User: The target is an HMA domain of rat copper-transporting ATPase 1: SAITFTIDGMHCKSCVSNIESALSTLQYVSSIVVSLENRSAIVKYNASLVTPEILRKAIEAVSPGQY

The starting binder is an antibody Fv: VH: EVQLQQSGAELARPGASVKLSCKASGYTSTYSYMQWVKQRPGQGLEWIGAIFPHNGNTRYIQNFKGKATLTADKSSSTAYMQLSSLASEDSAVYYCARDELTETVVGMAYWGQGTSVTVSS VL: DIVMTQSPASLSMAIGEKVTIRCITSTDVLDELNWYQQKPGEPPKLLISEAKNLVPGVPSRFSSSGYGTDFVFTIENMLSEDVADYYCLQEGSPPYTFGGGTKLEIK

Predicted complex (target, then binder):
């Protein structure tokens, strides 16, 4: 499965690294595509092992006040 | 549109190392994994691993840990794969590929042309 | 690692016939199975993503179905340009694993 998150707080390249690192530690995320221009992340994940809520919480932890 | 240009053919002796490159263009606004795939002559496809070039995070299938080392230079949009301790079974075409993740396409949609590695005495 | 069993290993079909290729996974991969076509001297080409989604620009004679562990890829009305090797790939759980491939030829 793939899901798109809008991340309004993502304005810099270091944010991209933080988001990738946070999501990749959730061993059920197989790929991501991050767009600084669109302030978005598309996350490919195994829906039987992780939920969109868990993914959103991981992103929120590195992008305070934004999802 | 994303284009991937791979380095030229390599001829190497057993025990040597080679470093293959994959330069990406047309993707400056997005950050994604670069995948690597091996294909021996007349054989099927085999996934090696992936790197997130922006931060260098890597994943490998167990068979290629210690054989392949993935690195990247984000300033030049180039990913690299070093193959060490070359043996005859390392003779293959090696592809780089990049994911497309949209509402309708989820997979390795962009591929380099492949780099042939020949290991001979 | 998820084991992929793709069958048949080779297949000869006449123009206009229906091609059927199967892929069975050792564990449940939901719909996270993709199909790739590879012609001689070319890189693989993604045809179908997530078990059934035809990639834009791919002819409608290609299709696929399945969920979990059992997947089927179909070409309706084979054409000479469909001569290629075909691979299934599970892309849901790293490490990614390919099926063994199917060589499709004209009878």
């Amino acid at each position: 499965s793939a899901i798109t998150f809008t991340i309004d707080g993502m304005h810099c390249k270091s944010c991209v690294s933080n988001i990738e690192s946070a999501l990749s530690t959730l061993q059920y995320v197989s790929s991501i595509v991050v767009s600084l221009e669109n302030r978005s992340a598309i996350v490919k994940y195994n829906a039987s092992l992780v939920t969109p809520e868990i993914l959103r919480k991981a992103i929120e932890a590195v992008s305070p006040g934004q999802y | 549109e994303v284009q991937l240009q791979q380095s030229g053919a390599e001829l190497a002796r057993p025990g040597a190392s080679v470093k293959l490159s994959c330069k990406a263009s047309g993707y400056t606004s997005t950050y994604s994994y670069m995948q690597w795939v091996k294909q021996r002559p007349g054989q099927g496809l085999e996934w090696i691993g992936a790197i997130f070039p922006h931060n260098g995070n890597t994943r490998y299938i167990q068979n290629f840990k210690g054989k392949a080392t993935l690195t990247a230079d984000k300033s030049s949009s180039t990913a690299y794969m070093q193959l060490s301790s070359l043996a005859s079974e390392d003779s293959a075409v090696y592809y780089c590929a990049r994911d497309e993740l949209t509402e309708t396409v989820v997979g390795m949609a962009y591929w380099g042309q492949g780099t042939s590695v020949t290991v001979s005495s | 690692d998820i084991v992929m069993t793709q069958s048949p290993a080779s297949l000869s079909m006449a123009i206009g016939e229906k091609v059927t290729i199967r892929c069975i996974t050792s564990t449940d991969v939901l719909d996270e199975l993709n199909w790739y076509q590879q012609k001689p001297g070319e890189p693989p080409k993604l045809l179908i993503s997530e078990a059934k989604n035809l990639v834009p620009g791919v002819p409608s004679r290609f299709s696929s179905s399945g969920y979990g562990t059992d997947f089927v890829f179909t070409i309706e009305n084979m054409l000479s340009e469909d001569v290629a090797d075909y691979y299934c790939l599970q892309e849901g759980s790293p490490p990614y694993t390919f099926g063994g491939g199917t060589k499709l030829e004209i009878k």

Where does it sit?

Expert: The heavy chain (HC) covers the target's helix around V16 to E20 and its strand from S30 to S35. The light chain (LC) lies against target S1, S30, K44 and the loop around S48. Numbering is sequential along each chain, not by an antibody scheme. All structures and binding effects here are computed, not measured.

User: Round 1 pairs HC V106R with LC E32D. V106 rests against target K44, and E32 hydrogen-bonds to the backbone of target S1. Does the variant hold on more tightly?

Expert: Seemingly yes, by prediction, so it becomes the reference, the best design so far and the basis for further mutations. R106 lies against target A2, and D32 keeps the S1 bond. HC Y33 gains contact with target I32, while HC S32 leaves target V33, LC E50 loses its S1 bond and LC E91 its salt bridge to K44. Neither mutation can be credited alone.

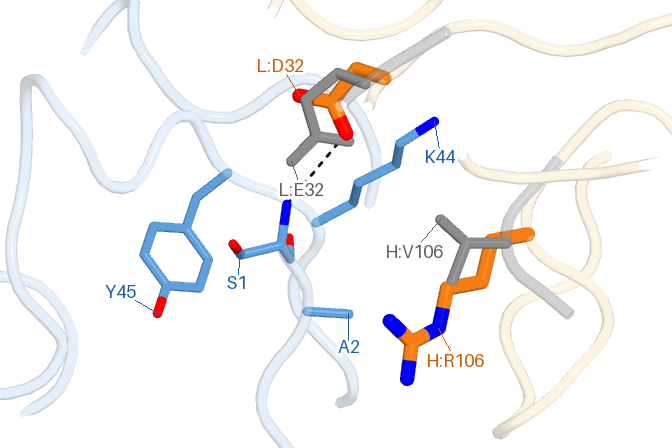
HC V106R and LC E32D near target S1, A2 and K44, with old side chains gray, new ones orange and target residues blue. Only one of the repeated predictions is pictured each time, with dashes for its possible hydrogen bonds; a bond that most other predictions lack is treated as absent in the text.

User: Round 2 is LC E91R, in CDR-L3, where the backbone hydrogen-bonds to target S30 and K44. How does it change affinity?

Expert: It probably lowers it, according to the prediction. R91 only grazes target S30, S31 and K44, and LC P94 leaves S30. K44 forms salt bridges with LC D32 and E50, apparently without making up the loss. A long, positive side chain likely fits poorly beside that lysine.

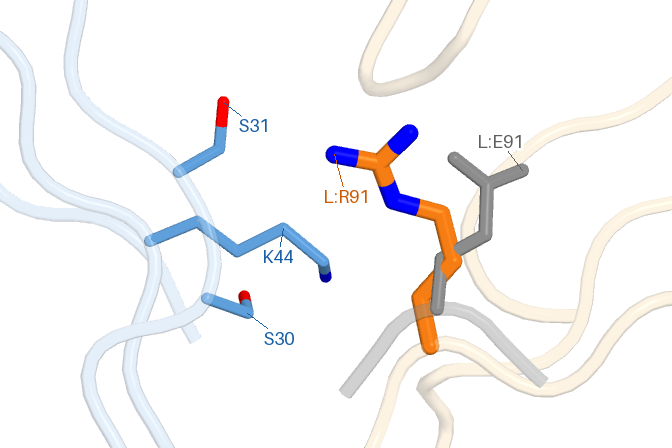
LC E91R with target S30, S31 and K44.

User: Round 3 is HC N57H, in CDR-H2. N57 hydrogen-bonds to target E20 and S21. I only have budget for improvements. Does it qualify?

Expert: It doesn't; predicted binding is flat, so N57 stays. Histidine bonds to target E20 and S24 and leans on E20, plausibly an even trade of polar contacts along the helix.

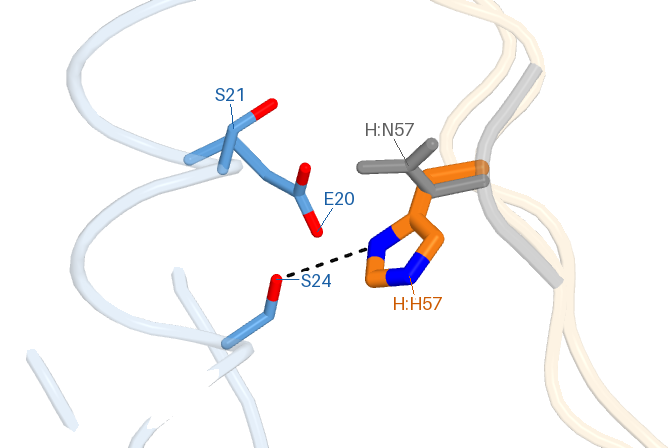
HC N57H with target E20, S21 and S24.

User: Round 4 is HC R59S. This CDR-H2 arginine hydrogen-bonds to the backbone of target V29 and S30. Where does the variant land relative to the reference?

Expert: Far below it in predicted binding. No reliable bound arrangement emerges, so new contacts can't be described. Serine is presumably too short to reach the backbone carbonyls that arginine holds.

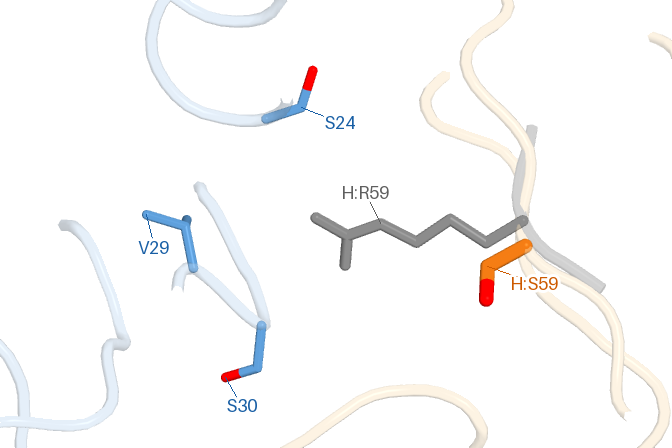
HC R59S laid onto the earlier design's pose, with target S24, V29 and S30.

User: Round 5 is HC T104E, at a CDR-H3 position with no stable target contact. Explain what it does to binding.

Expert: It leaves modelled binding about unchanged and isn't kept. Glutamate finds no lasting partner either, which probably explains why the added charge matters little.

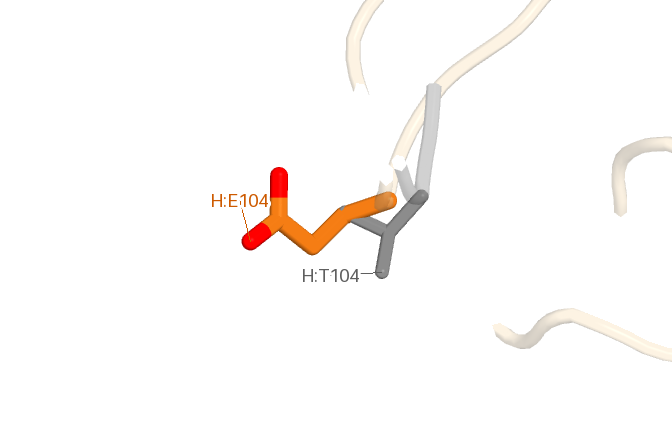
HC T104E, with no target residue close enough to draw.

User: Round 6 is LC E91Y, again replacing the glutamate whose backbone bonds to target S30 and K44. Does it lose or gain affinity?

Expert: It loses a great deal of predicted affinity, and the binder can't be placed with confidence. Tyrosine and arginine both add bulk and remove the negative charge near K44, so either change could be responsible.

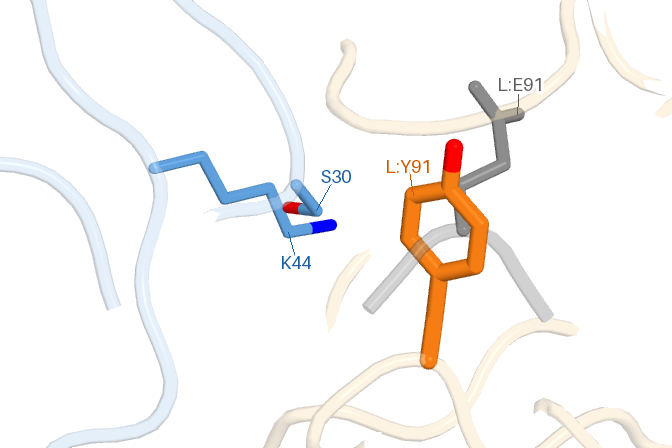
LC E91Y with target S30 and K44.

User: Round 7 is LC P94L. This CDR-L3 proline sits against target S30. Does the variant grip more tightly?

Expert: The prediction says yes, and it becomes the reference. L94 only brushes target V29 and S30, but LC E91 regains its salt bridge with target K44, and the HC R106 backbone also bonds to K44. The benefit may be indirect, with the loop settling differently once freed from proline's ring.

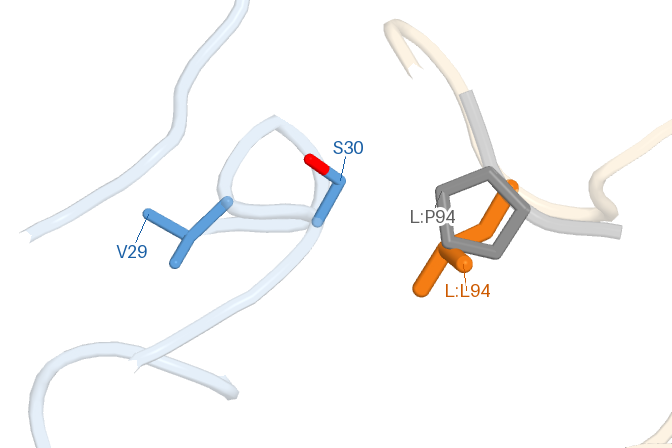
LC P94L with target V29 and S30.

User: Round 8 is LC L30G, in CDR-L1. The leucine rests on target A47 and S48. What happens to affinity?

Expert: It is predicted to rise, making this the new reference. G30 hardly meets target N46 and S48, but the LC D28 backbone now bonds to N46, and LC D31 and E50 to the target's S1 backbone. Bonds from HC R59 to target V29 and from LC S93 to N46 disappear. Small, flexible glycine probably lets its neighbors approach more closely.

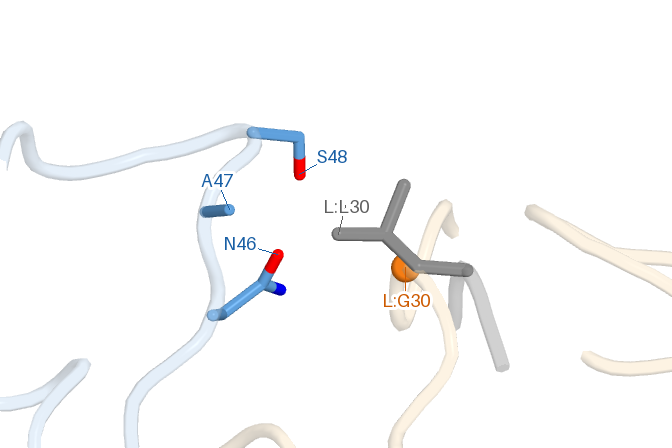
LC L30G with target N46, A47 and S48.

User: Round 9 combines HC Y31D and LC Y96V. Y31 nestles against target V16, V34 and L36, with a backbone-to-backbone bond to V34. Y96 touches target S30 and bonds to its backbone. Does the pair earn a place in my budget?

Expert: It doesn't; computed binding goes down. D31 keeps the backbone bond and V16 but loses the packing against V34 and L36, while V96 has no lasting contact. New contacts from LC E50 and E91 to target K44, and LC G92 to target N46, don't compensate. Aspartate likely suits the hydrophobic patch poorly, and valine lacks tyrosine's reach and hydroxyl, but their effects can't be separated.

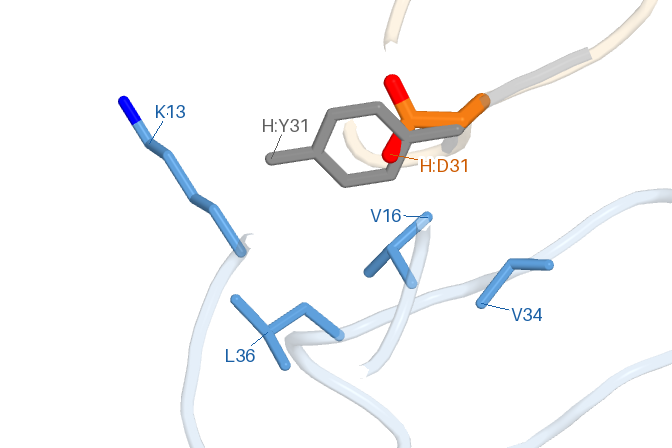
HC Y31D with target K13, V16, V34 and L36.

User: Round 10 is LC G92H. This CDR-L3 glycine lightly touches target Y28 and N46. Where does it land against the reference?

Expert: Far below it, as modelled. H92 just grazes N46. HC R59 regains its bond to target V29, but the bonds from LC D28 to N46 and from LC D31 and E50 to target S1 all vanish. A bulky side chain here may nudge the light chain out of position.

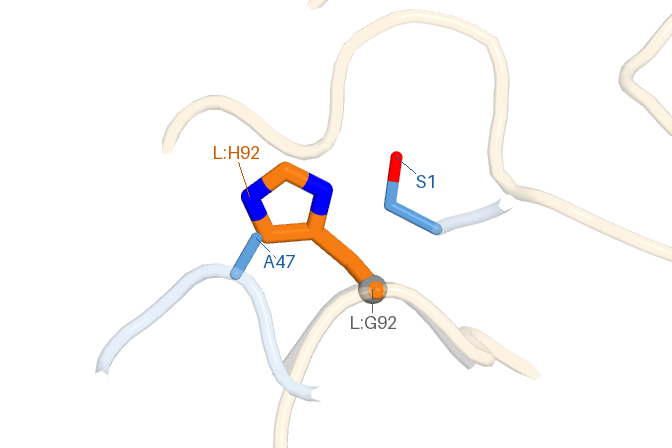
LC G92H with target S1 and A47, the old binder laid onto the new pose.

User: Round 11 is LC V29N, in CDR-L1, where valine scarcely reaches target N46. Explain its effect.

Expert: Expected binding is essentially unchanged, so the reference stands. Asparagine also only skims N46, and its amide apparently finds no useful partner.

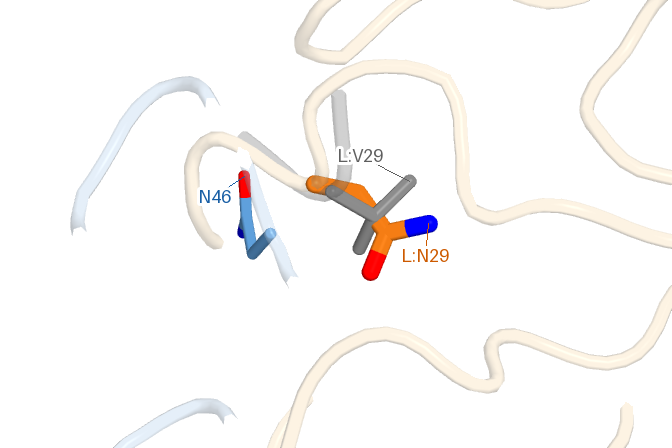
LC V29N with target N46.

User: Round 12 is HC L101S. This CDR-H3 leucine lies across target S31, I32, V33, I42 and K44. Is affinity gained or lost?

Expert: Lost, in the prediction. Serine retains only V33 and I42. Elsewhere, HC S29 stops packing against target E37, and LC E91 settles against K44. A small polar group probably covers this largely nonpolar strand surface poorly.

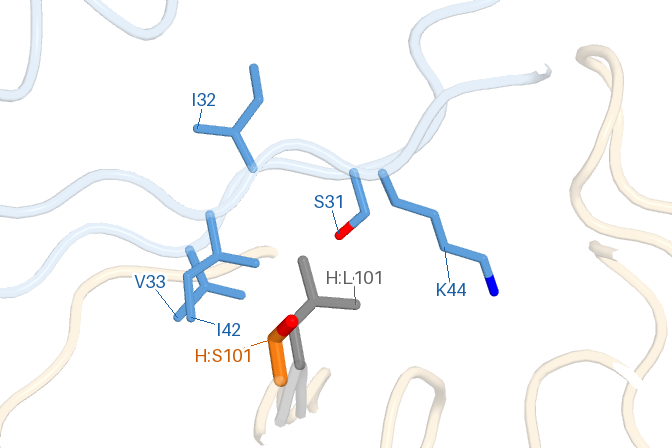
HC L101S with target S31, I32, V33, I42 and K44.

User: Round 13 joins HC R59Q and LC E50T. R59 bonds to the backbone of target S30, while E50, in CDR-L2, touches target S1 and bonds to its backbone. Does the variant hold on better?

Expert: Seemingly not; its modelled grip loosens greatly. Neither new residue keeps a stable contact, and the binder sits differently. Both shorter, neutral side chains may fail as anchors. That agrees with HC R59S, though this pair doesn't isolate either mutation.

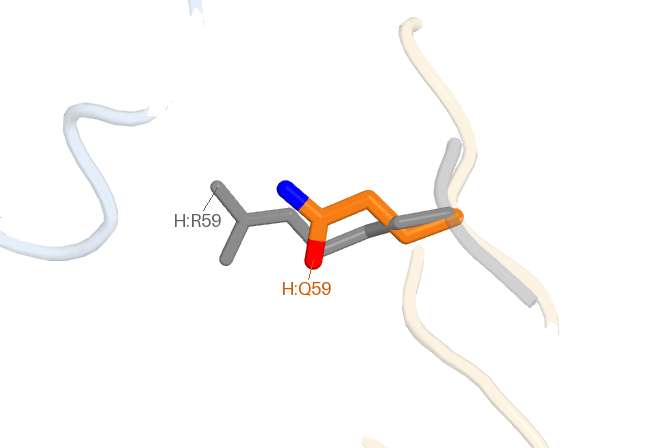
HC R59Q, the old binder laid onto the new pose, with no target residue close enough to draw.

User: Round 14 combines HC N57Q and HC L101F. N57 bonds to target E20 and S21, and L101 covers target S31 to V33, I42 and K44. How does affinity respond?

Expert: It is expected to fall. Q57 touches E20 but loses both hydrogen bonds, while F101 meets the same residues as leucine. HC F52 replaces HC Y33 against target I32. Glutamine may be too long to align its amide, or the ring may fit less well; either could explain the drop.

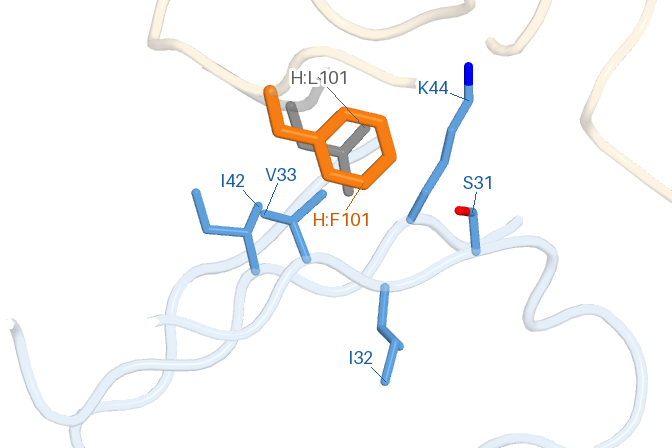
HC L101F with target S31, I32, V33, I42 and K44.

User: Round 15 is LC D31Q. This CDR-L1 aspartate bonds to the backbone of target S1. Does it qualify as an improvement?

Expert: It doesn't; predicted binding is level, and D31 stays. Q31 merely brushes S1, HC R106 loses its bond to target K44, and HC S29 its packing against target E37. New salt bridges from LC D32 and E50 to K44 may offset those losses.

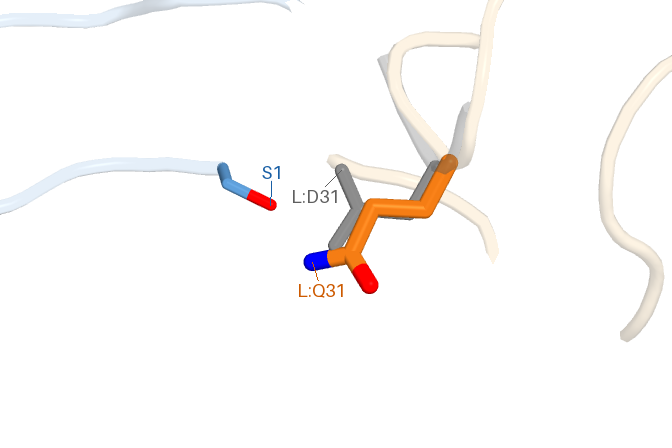
LC D31Q with target S1.

User: Round 16 is LC E50F, replacing the glutamate that touches target S1 and bonds to its backbone. Where does it stand against the reference?

Expert: Far below it in computed binding. Phenylalanine loses S1 and only grazes target A2, although HC R59 regains its bond to target V29. S1 begins the target chain, so its amino end plausibly favors a carboxylate over a nonpolar ring. The loss of S1 contact with threonine fits that reading.

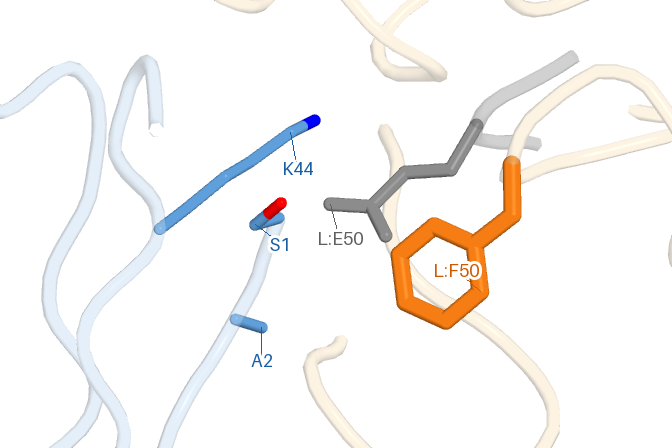
LC E50F with target S1, A2 and K44.

User: Which design is best overall?

Expert: The reference from round 8, carrying HC V106R and LC L30G, E32D and P94L. It is predicted to bind far better than the start, with a confidently modelled interface.

Its sequence is: VH: EVQLQQSGAELARPGASVKLSCKASGYTSTYSYMQWVKQRPGQGLEWIGAIFPHNGNTRYIQNFKGKATLTADKSSSTAYMQLSSLASEDSAVYYCARDELTETVRGMAYWGQGTSVTVSS VL: DIVMTQSPASLSMAIGEKVTIRCITSTDVGDDLNWYQQKPGEPPKLLISEAKNLVPGVPSRFSSSGYGTDFVFTIENMLSEDVADYYCLQEGSLPYTFGGGTKLEIK

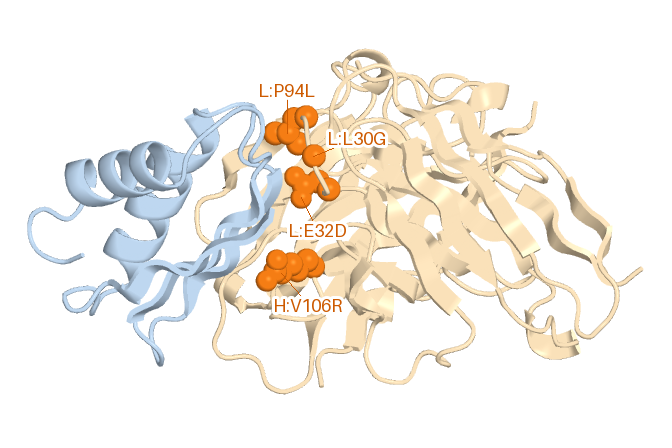
The final complex, with the target pale blue, the binder pale orange and side chains that differ from the start as orange spheres.

User: What does this target want from a binder?

Expert: On the target's strands, the predictions favor a long hydrogen-bond donor, HC R59, for the S30 backbone, and a branched hydrophobic side chain, HC L101, over V33 and I42. On the helix, target E20 takes hydrogen bonds from HC Y33, N55 and N57, with histidine tolerated at 57. HC Y31 and LC Y96 look worth keeping, though the evidence covers them only as a pair.

Around target S1 and K44, they favor acidic side chains, especially LC E50 and E91, although S1 may not be a free chain end in the full protein. They also favor glycine at LC 30 and 92, and leucine over proline at LC 94. HC 104 and LC 29 and 31 tolerate the mutations tried.

They disfavor shortening HC R59 or L101, adding bulk at LC 92, and putting an aromatic ring at LC 50 or 91 or arginine at LC 91.